# Changing a nanobody against a bacterial DUF86 protein

The target is a bacterial DUF86 domain-containing protein.

Target sequence: MDAAVIRRKLGHIIASLDGLRPIADLSLVEYRAHFYERKAAERILQEAIEAALDINAHLIAEDGGEIPEDYYGGFVRIGQMGIVGVGLADSLAPSAGLRNRLVHEYEALDDAKVLRAIRTALEVYPRYVQAIEAHLTKAGL

Starting nanobody (VHH), numbered sequentially rather than by an antibody scheme: QLQLVESGGGLVQAGGSMRLSCAASRNIAYDIVGWHRQAPGKQRELVAKIGDESTGYADSVKGRFTISRDNTKNTVYLQMNSLKVEDTAVYYCAALVYRDDGTYWGQGTQVTVSS

Co-folded model of the target and the binder:
């Protein structure tokens, strides 16, 4: 496990969360009215989630367990491994499906759901970052 | 859709060596790819997996099996040395596709280790 690579991705998550914070303060009406802010938010949210998927893949690739069925299962595995709390892992796991919807834009995005997801990400992803950093420190990395 | 085709299985005497190949229909450089096995009447278990810069092995095969990847051929290999009768199983290739929503499985290849 390359701790420097993981920490670089944690830094990317932190920067993404900072970029989402002003957008999370918008009302739904304001969010819908600002096309460029919506598109930026969708991409920033996607990139934050992708960084976490990459970290999870790094951690899972080294364990002795079966390959998960999907990246939702990847978040569940990180909870089973004790790297994040099980409740936090359960809160994070839907991010995999959200990322797939953000990437495959031929389905209409529900702006209200995206704005709620931004607000949820600002609550749960700082705890993810803290848990991953604690894991690396415990491993002497 | 990703297709995975295993090859290289067969009959081998205990103490022998064998190399399995898993050929992918497209680029797998960023996927978690690996081998599981299932012996008759047993649950499927991990053998080995390879990610970007890391590998994972089941305790029962450490030091005897080596997983590797050749990205120019879209192929993952399992080198199996010092084979034991207990290694007899169907070996399946699996890949969790990079940032995709699923894991794909091959149809399996039989490895039989005779005493």
């Amino acid at each position: 496990m390359d701790a420097a690579v993981i920490r670089r991705k944690l830094g990317h998550i932190i920067a993404s969360l900072d970029g989402l914070r002003p957008i999370a303060d918008l009302s739904l009406v304001e969010y819908r009215a600002h096309f460029y802010e919506r598109k930026a938010a969708e991409r920033i949210l996607q990139e934050a989630i992708e960084a976490a998927l990459d970290i999870n893949a790094h951690l899972i690739a080294e364990d002795g367990g079966e390959i998960p069925e999907d990246y939702y299962g990847g978040f569940v595995r990180i909870g089973q491994m004790g790297i994040v709390g099980v409740g936090l892992a359960d809160s994070l796991a839907p991010s995999a499906g959200l990322r797939n919807r953000l990437v495959h834009e031929y389905e209409a995005l529900d702006d209200a759901k995206v704005l709620r997801a931004i607000r949820t990400a600002l609550e749960v992803y700082p705890r993810y970052v803290q848990a991953i950093e604690a894991h690396l420190t415990k491993a002497g990395l | 859709q990703l297709q995975l085709v295993e090859s290289g299985g067969g009959l081998v005497q205990a103490g022998g060596s064998m190399r399995l190949s898993c050929a992918a229909s497209r680029n797998i450089a960023y996927d978690i790819v690996g081998w599981h096995r299932q012996a008759p009447g047993k649950q499927r278990e991990l053998v080995a997996k390879i990610g970007d810069e890391s590998t994972g092995y089941a305790d029962s095969v450490k030091g005897r099996f080596t997983i590797s990847r050749d990205n120019t051929k879209n192929t993952v290999y399992l080198q199996m040395n010092s084979l034991k009768v207990e290694d007899t199983a169907v070996y399946y290739c699996a890949a969790l596709v990079y940032r995709d929503d699923g894991t794909y499985w091959g149809q399996g290849t039989q490895v039989t280790v005779s005493s």

All structures and binding effects here are computational predictions, not experimental measurements.

## Design 1: p.Tyr30Arg

The binder's Tyr30, in CDR1, has no steady contact with the target. The predicted outcome of p.Tyr30Arg is a more stable complex, and this design becomes the current lead.

Arg30 forms a salt bridge with target Asp54, while binder Tyr98 and Asp101 gain hydrogen bonds to target Arg99 and Tyr71, respectively. The benefit may owe as much to removing the tyrosine, or to these CDR3 contacts, as to the charge pair.

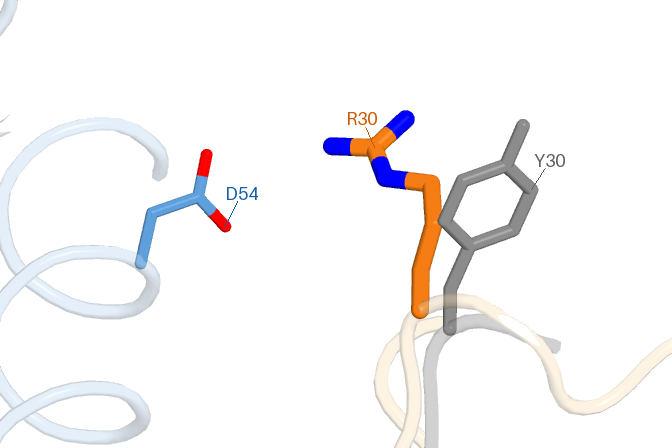
The p.Tyr30Arg change beside target Asp54, with the old side chain gray, the new one orange and the target residue blue. Dashes in these pictures mark polar contacts in a single prediction; only those that persist from model to model count as bonds in the text.

## Design 2: p.Tyr57Met

In CDR2, Tyr57 only grazes target Asp63 and Gly64. In the computational screen, p.Tyr57Met is predicted to strengthen binding, and it is carried forward.

Methionine grazes the same pair, and the backbone of binder Tyr98 loses its hydrogen bond to target Arg99. These contacts do not explain the gain.

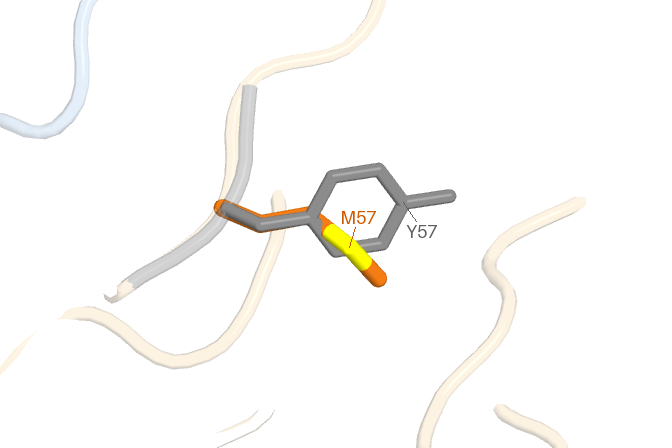
The p.Tyr57Met change, with no target residue close enough to draw.

## Design 3: p.Thr103Phe

Thr103, in CDR3, rests against target Glu69. Its side chain hydrogen-bonds to the target backbone at Pro68 and Glu69, and its own backbone pairs with that of Glu69. For predicted binding, p.Thr103Phe is very harmful, so it is dropped.

The variant cannot be placed reliably on the target. Phenylalanine lacks the hydroxyl, and its ring is probably too bulky to lie along this loop.

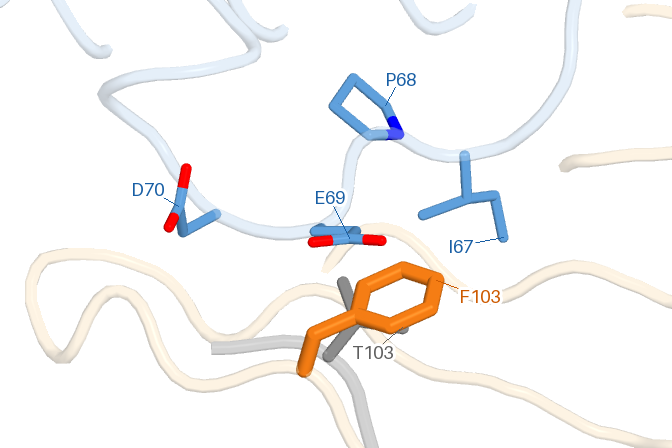
The p.Thr103Phe change laid onto the earlier pose, beside target Ile67 through Asp70.

## Design 4: p.Glu53Thr

Glu53, in CDR2, makes no lasting target contact. Introduced into the binder, p.Glu53Thr leaves predicted affinity about the same, and the current lead stays.

Threonine just brushes target Asp2 and His58, suggesting a position too peripheral to matter much.

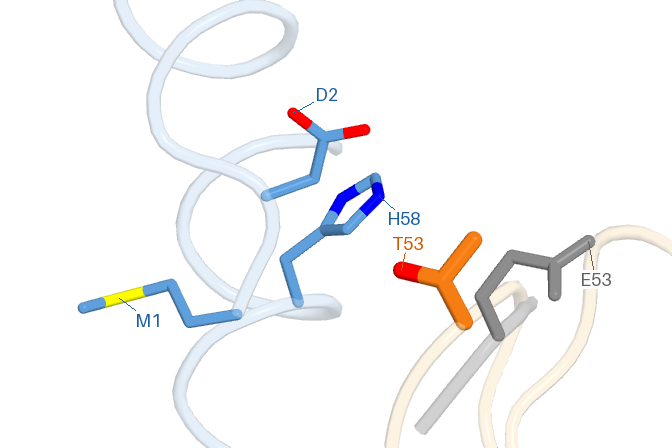
The p.Glu53Thr change with target Met1, Asp2 and His58.

## Design 5: p.Leu96Ser

Leu96, in CDR3, sits against target Asp70 and Tyr71. Introduce p.Leu96Ser and you get a steep decline in predicted binding, so leucine stays.

No dependable binding geometry emerges. A small, polar serine probably cannot replace the hydrophobic surface that leucine offers the target's tyrosine.

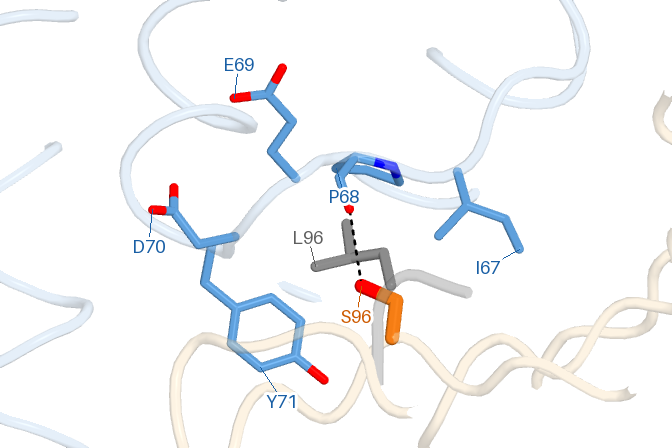
The p.Leu96Ser change with target Ile67 through Tyr71.

## Design 6: p.Gly51Phe

Gly51, in CDR2, scarcely reaches target Ala61. Modelled binding for p.Gly51Phe shows a gain over the current lead, and the change is kept.

The new ring lies against target Ala57 and His58. Binder Asp52 and Ser54 also settle onto that histidine, and binder Leu96 reaches target Pro68, although binder Ile32 loses target Ile60. Phenylalanine likely covers a patch of helix that glycine leaves bare.

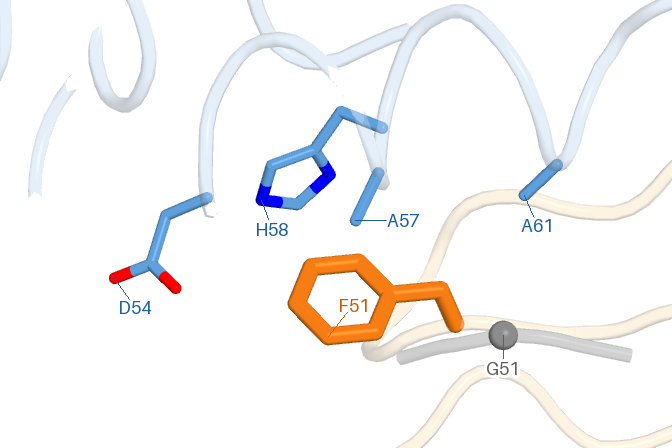
The p.Gly51Phe change with target Asp54, Ala57, His58 and Ala61.

## Design 7: p.Thr103Leu

Binder Thr103 still hydrogen-bonds to the target backbone at Pro68 and Glu69. The computed outcome of p.Thr103Leu is a complex of much the same stability, and the change is not adopted.

Leucine keeps the backbone pairing and nestles against target Ile67 and Glu69, while binder Leu96 loses target Pro68. The added hydrophobic contact may offset the missing hydroxyl.

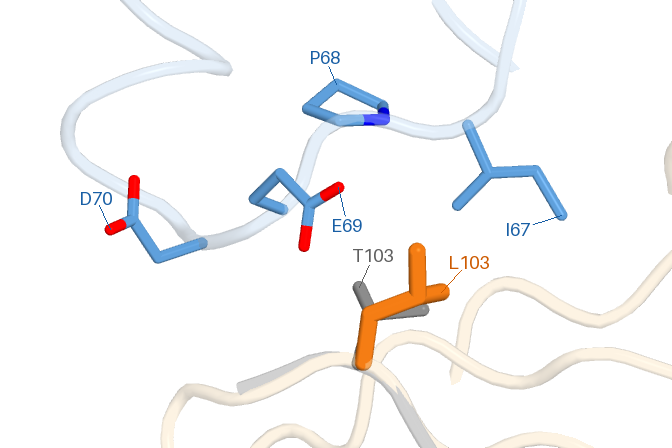
The p.Thr103Leu change with target Ile67 through Asp70.

## Design 8: p.Ser54Gly

Ser54, in CDR2, touches and hydrogen-bonds to target His58 and Glu62. In the screen, p.Ser54Gly is predicted to leave binding essentially unchanged, so serine stays.

Glycine only skims target Ala61 and Glu62. The lost hydrogen bonds may be worth little because water can satisfy the same groups.

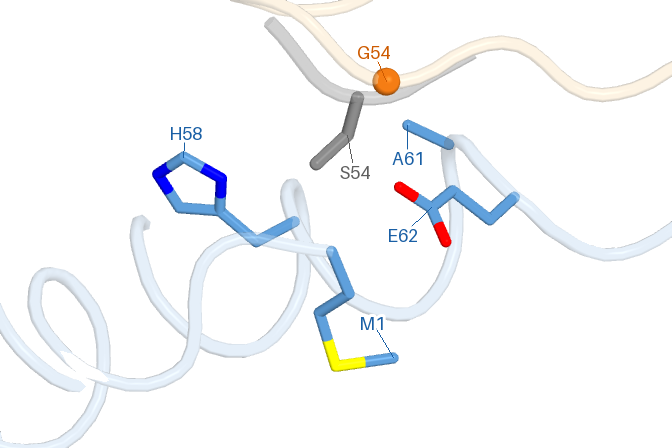
The p.Ser54Gly change with target Met1, His58, Ala61 and Glu62.

## Design 9: p.Leu96Ser

Binder Leu96 now contacts target Pro68 as well as Asp70 and Tyr71. For predicted binding in this background, p.Leu96Ser is severely harmful, and it is discarded.

Again there is no trustworthy pose. Binder Phe51 apparently cannot compensate for losing the leucine.

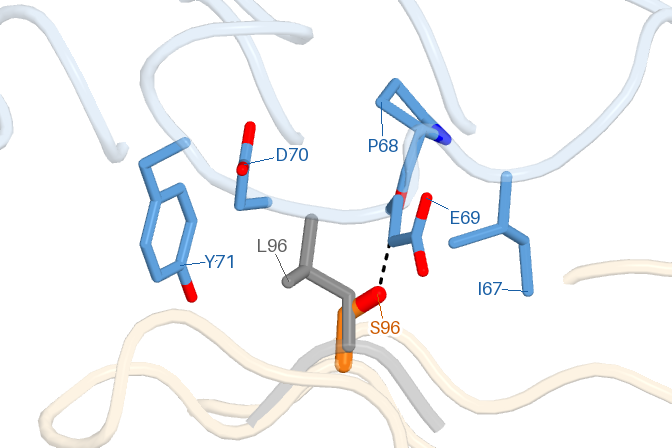
The p.Leu96Ser change beside target Ile67 through Tyr71.

## Design 10: p.Val33Met

Val33, in CDR1, makes only glancing contact with target Ile67. With p.Val33Met in the binder, predicted affinity is roughly conserved, and the current lead stands.

Methionine engages target Ile67 just as lightly, and binder Ile32 loses its contact there. The longer side chain seems to find nothing more to bury.

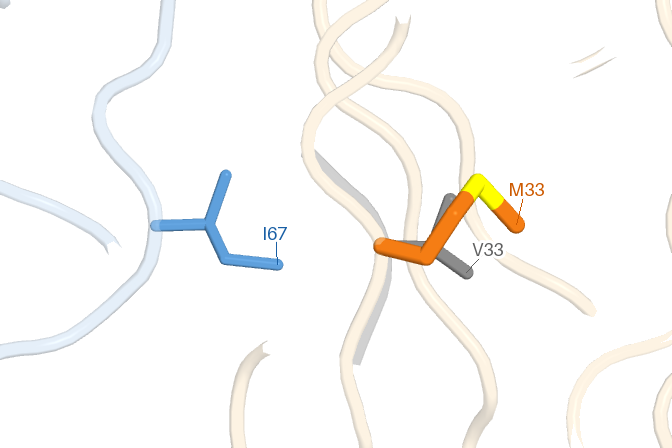
The p.Val33Met change with target Ile67.

## Design 11: p.Tyr98Asp

Tyr98, in CDR3, lies against target Glu50, Leu53, Tyr71 and Arg99, hydrogen-bonding to Glu50 and, through its backbone, to Arg99. Introduce p.Tyr98Asp and the result is a decline in expected binding, so tyrosine stays.

Aspartate hardly reaches target Tyr71 and Arg99, and binder Asp101 loses its hydrogen bonds to target Tyr71 and Asn100. The likely costs are the missing ring and a negative charge near target Glu50.

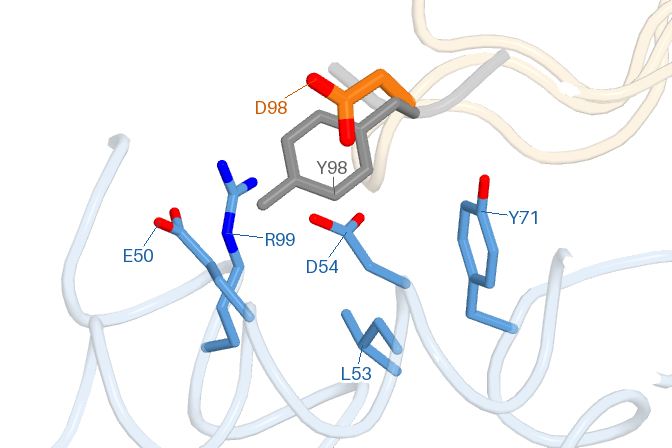
The p.Tyr98Asp change with target Glu50, Leu53, Asp54, Tyr71 and Arg99.

## Design 12: p.Asp52Ser

Asp52, in CDR2, leans on target His58. Computed binding for p.Asp52Ser is on a par with the current lead, which is retained.

Serine keeps only a faint contact with the histidine, so neither aspartate's charge nor its packing appears important.

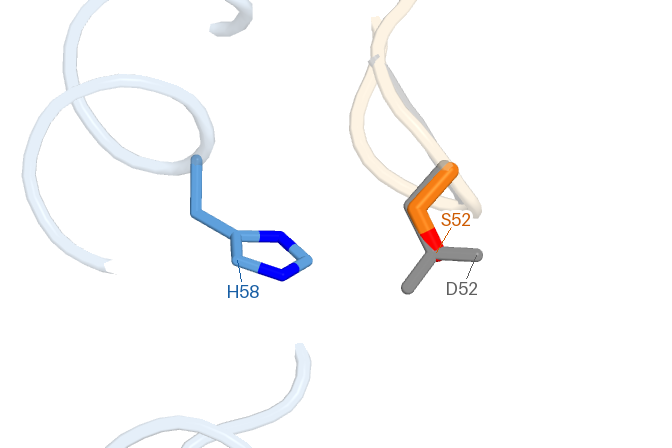
The p.Asp52Ser change with target His58.

## Design 13: p.Val97Ala

Val97, in CDR3, just brushes target Tyr71. The predicted outcome of p.Val97Ala is an about equally stable complex, and the change is left out.

Alanine brushes the same residue, while binder Leu96 loses target Pro68 and binder Tyr98 loses target Leu53. Valine seems to contribute much less than its two neighbours.

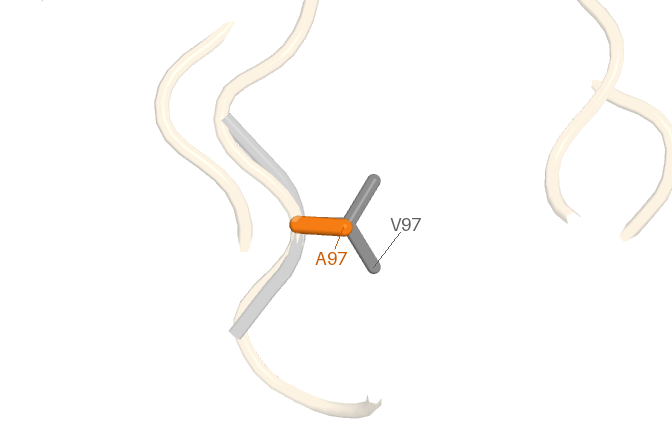
The p.Val97Ala change, with no target residue near enough to draw.

## Design 14: p.Leu96Ala

Binder Leu96 fits against target Pro68, Asp70 and Tyr71. In the screen, p.Leu96Ala is predicted to weaken binding greatly, and it is dropped.

Alanine merely grazes target Ile67. In the binder's framework, His36 loses target Glu66 and Ile67, and Arg44 loses its salt bridge to target Glu66. New contacts elsewhere, including binder Phe51 with target Asp54, do not compensate. Being nonpolar is apparently insufficient here without leucine's bulk.

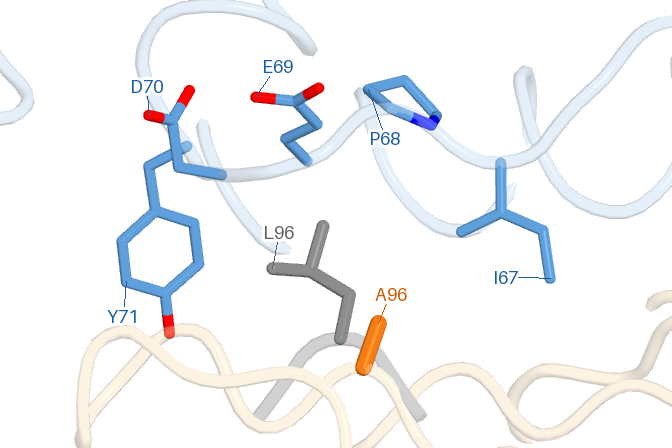
The p.Leu96Ala change with target Ile67 through Tyr71.

## Design 15: p.Thr103Asn

Binder Thr103 offers its hydroxyl to the target backbone at Pro68 and Glu69. For modelled binding, p.Thr103Asn is harmful, so threonine remains.

Asparagine keeps the backbone pairing and packing with target Glu69, and binder Ile32 regains target Ile60. The side-chain hydrogen bonds vanish, however, and asparagine lacks the contact with target Ile67 that may compensate in leucine's case.

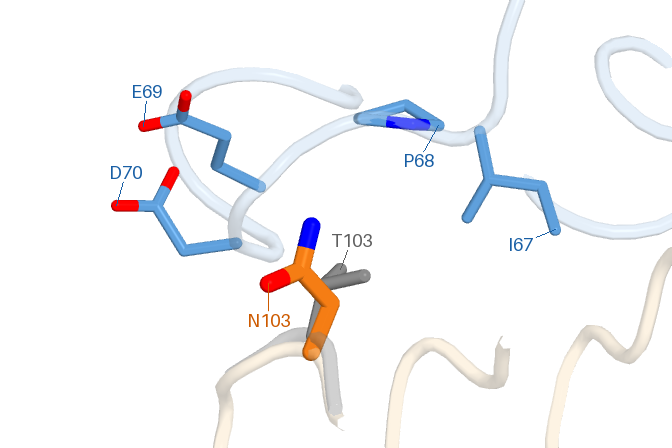
The p.Thr103Asn change with target Ile67 through Asp70.

## Design 16: p.Leu96Lys

Binder Leu96 presents a branched hydrocarbon to target Pro68, Asp70 and Tyr71. Introduced into the binder, p.Leu96Lys gives a badly compromised predicted affinity and is not kept.

Its placement on the target is uncertain. Lysine has ample length, but burying its charge is probably costly, even near the target's acidic residues.

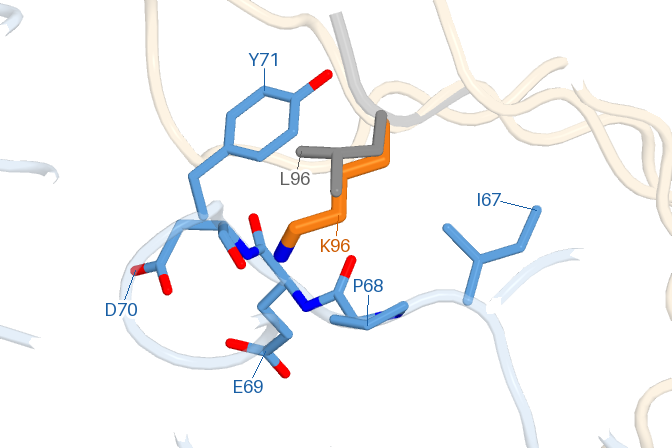
The p.Leu96Lys change laid onto the earlier pose, beside target Ile67 through Tyr71.

## Design 17: p.Arg30Asn

Binder Arg30 forms a salt bridge with target Asp54. Predicted binding for p.Arg30Asn comes out about level with the current lead, so arginine stays.

Asparagine gives up the bridge and only skims target Tyr71, while binder Phe51 picks up contact with target Asp54. The bridge therefore looks dispensable, and the earlier gain may mostly reflect removing tyrosine.

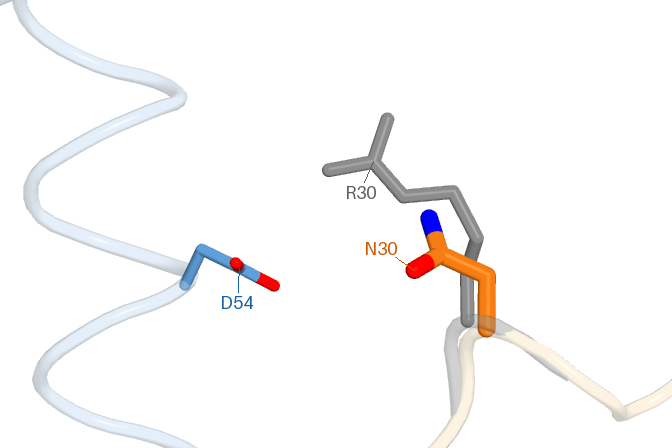
The p.Arg30Asn change with target Asp54.

## What this target wants from a binder

The best design overall is design 6, which carries p.Tyr30Arg + p.Gly51Phe + p.Tyr57Met. It is predicted to bind far better than the start, with a confidently modelled interface.

Final sequence: QLQLVESGGGLVQAGGSMRLSCAASRNIARDIVGWHRQAPGKQRELVAKIFDESTGMADSVKGRFTISRDNTKNTVYLQMNSLKVEDTAVYYCAALVYRDDGTYWGQGTQVTVSS

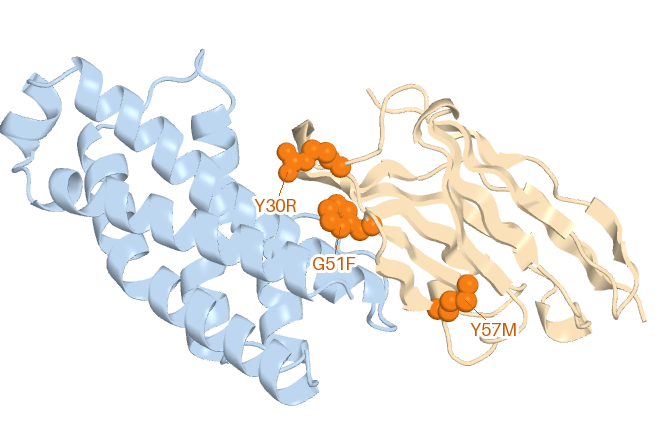
The final complex, with the target pale blue, the binder pale orange and the side chains that differ from the start as orange spheres.

The predictions favor a CDR3 that fits closely around the target's Pro68 to Tyr71 stretch. Binder position 96 needs leucine's hydrophobic bulk, and position 98 favors a tyrosine that also reaches target Glu50 and Arg99. Position 103 suits threonine's hydrogen bonds or leucine's packing. In CDR2, an aromatic ring at position 51 is favored against target Ala57 and His58.

Binder His36, Arg44, Leu46 and Lys49 line the target's Asp63 to Ile67 loop, though their importance is untested. Arginine or asparagine is preferred to tyrosine at binder position 30, as is methionine at 57, for reasons the contacts leave unclear. Positions 33, 52, 53, 54 and 97 each tolerate the one change tried.

The predictions argue most strongly against small or charged residues at binder position 96 and phenylalanine at 103, and also against aspartate at 98 and asparagine at 103.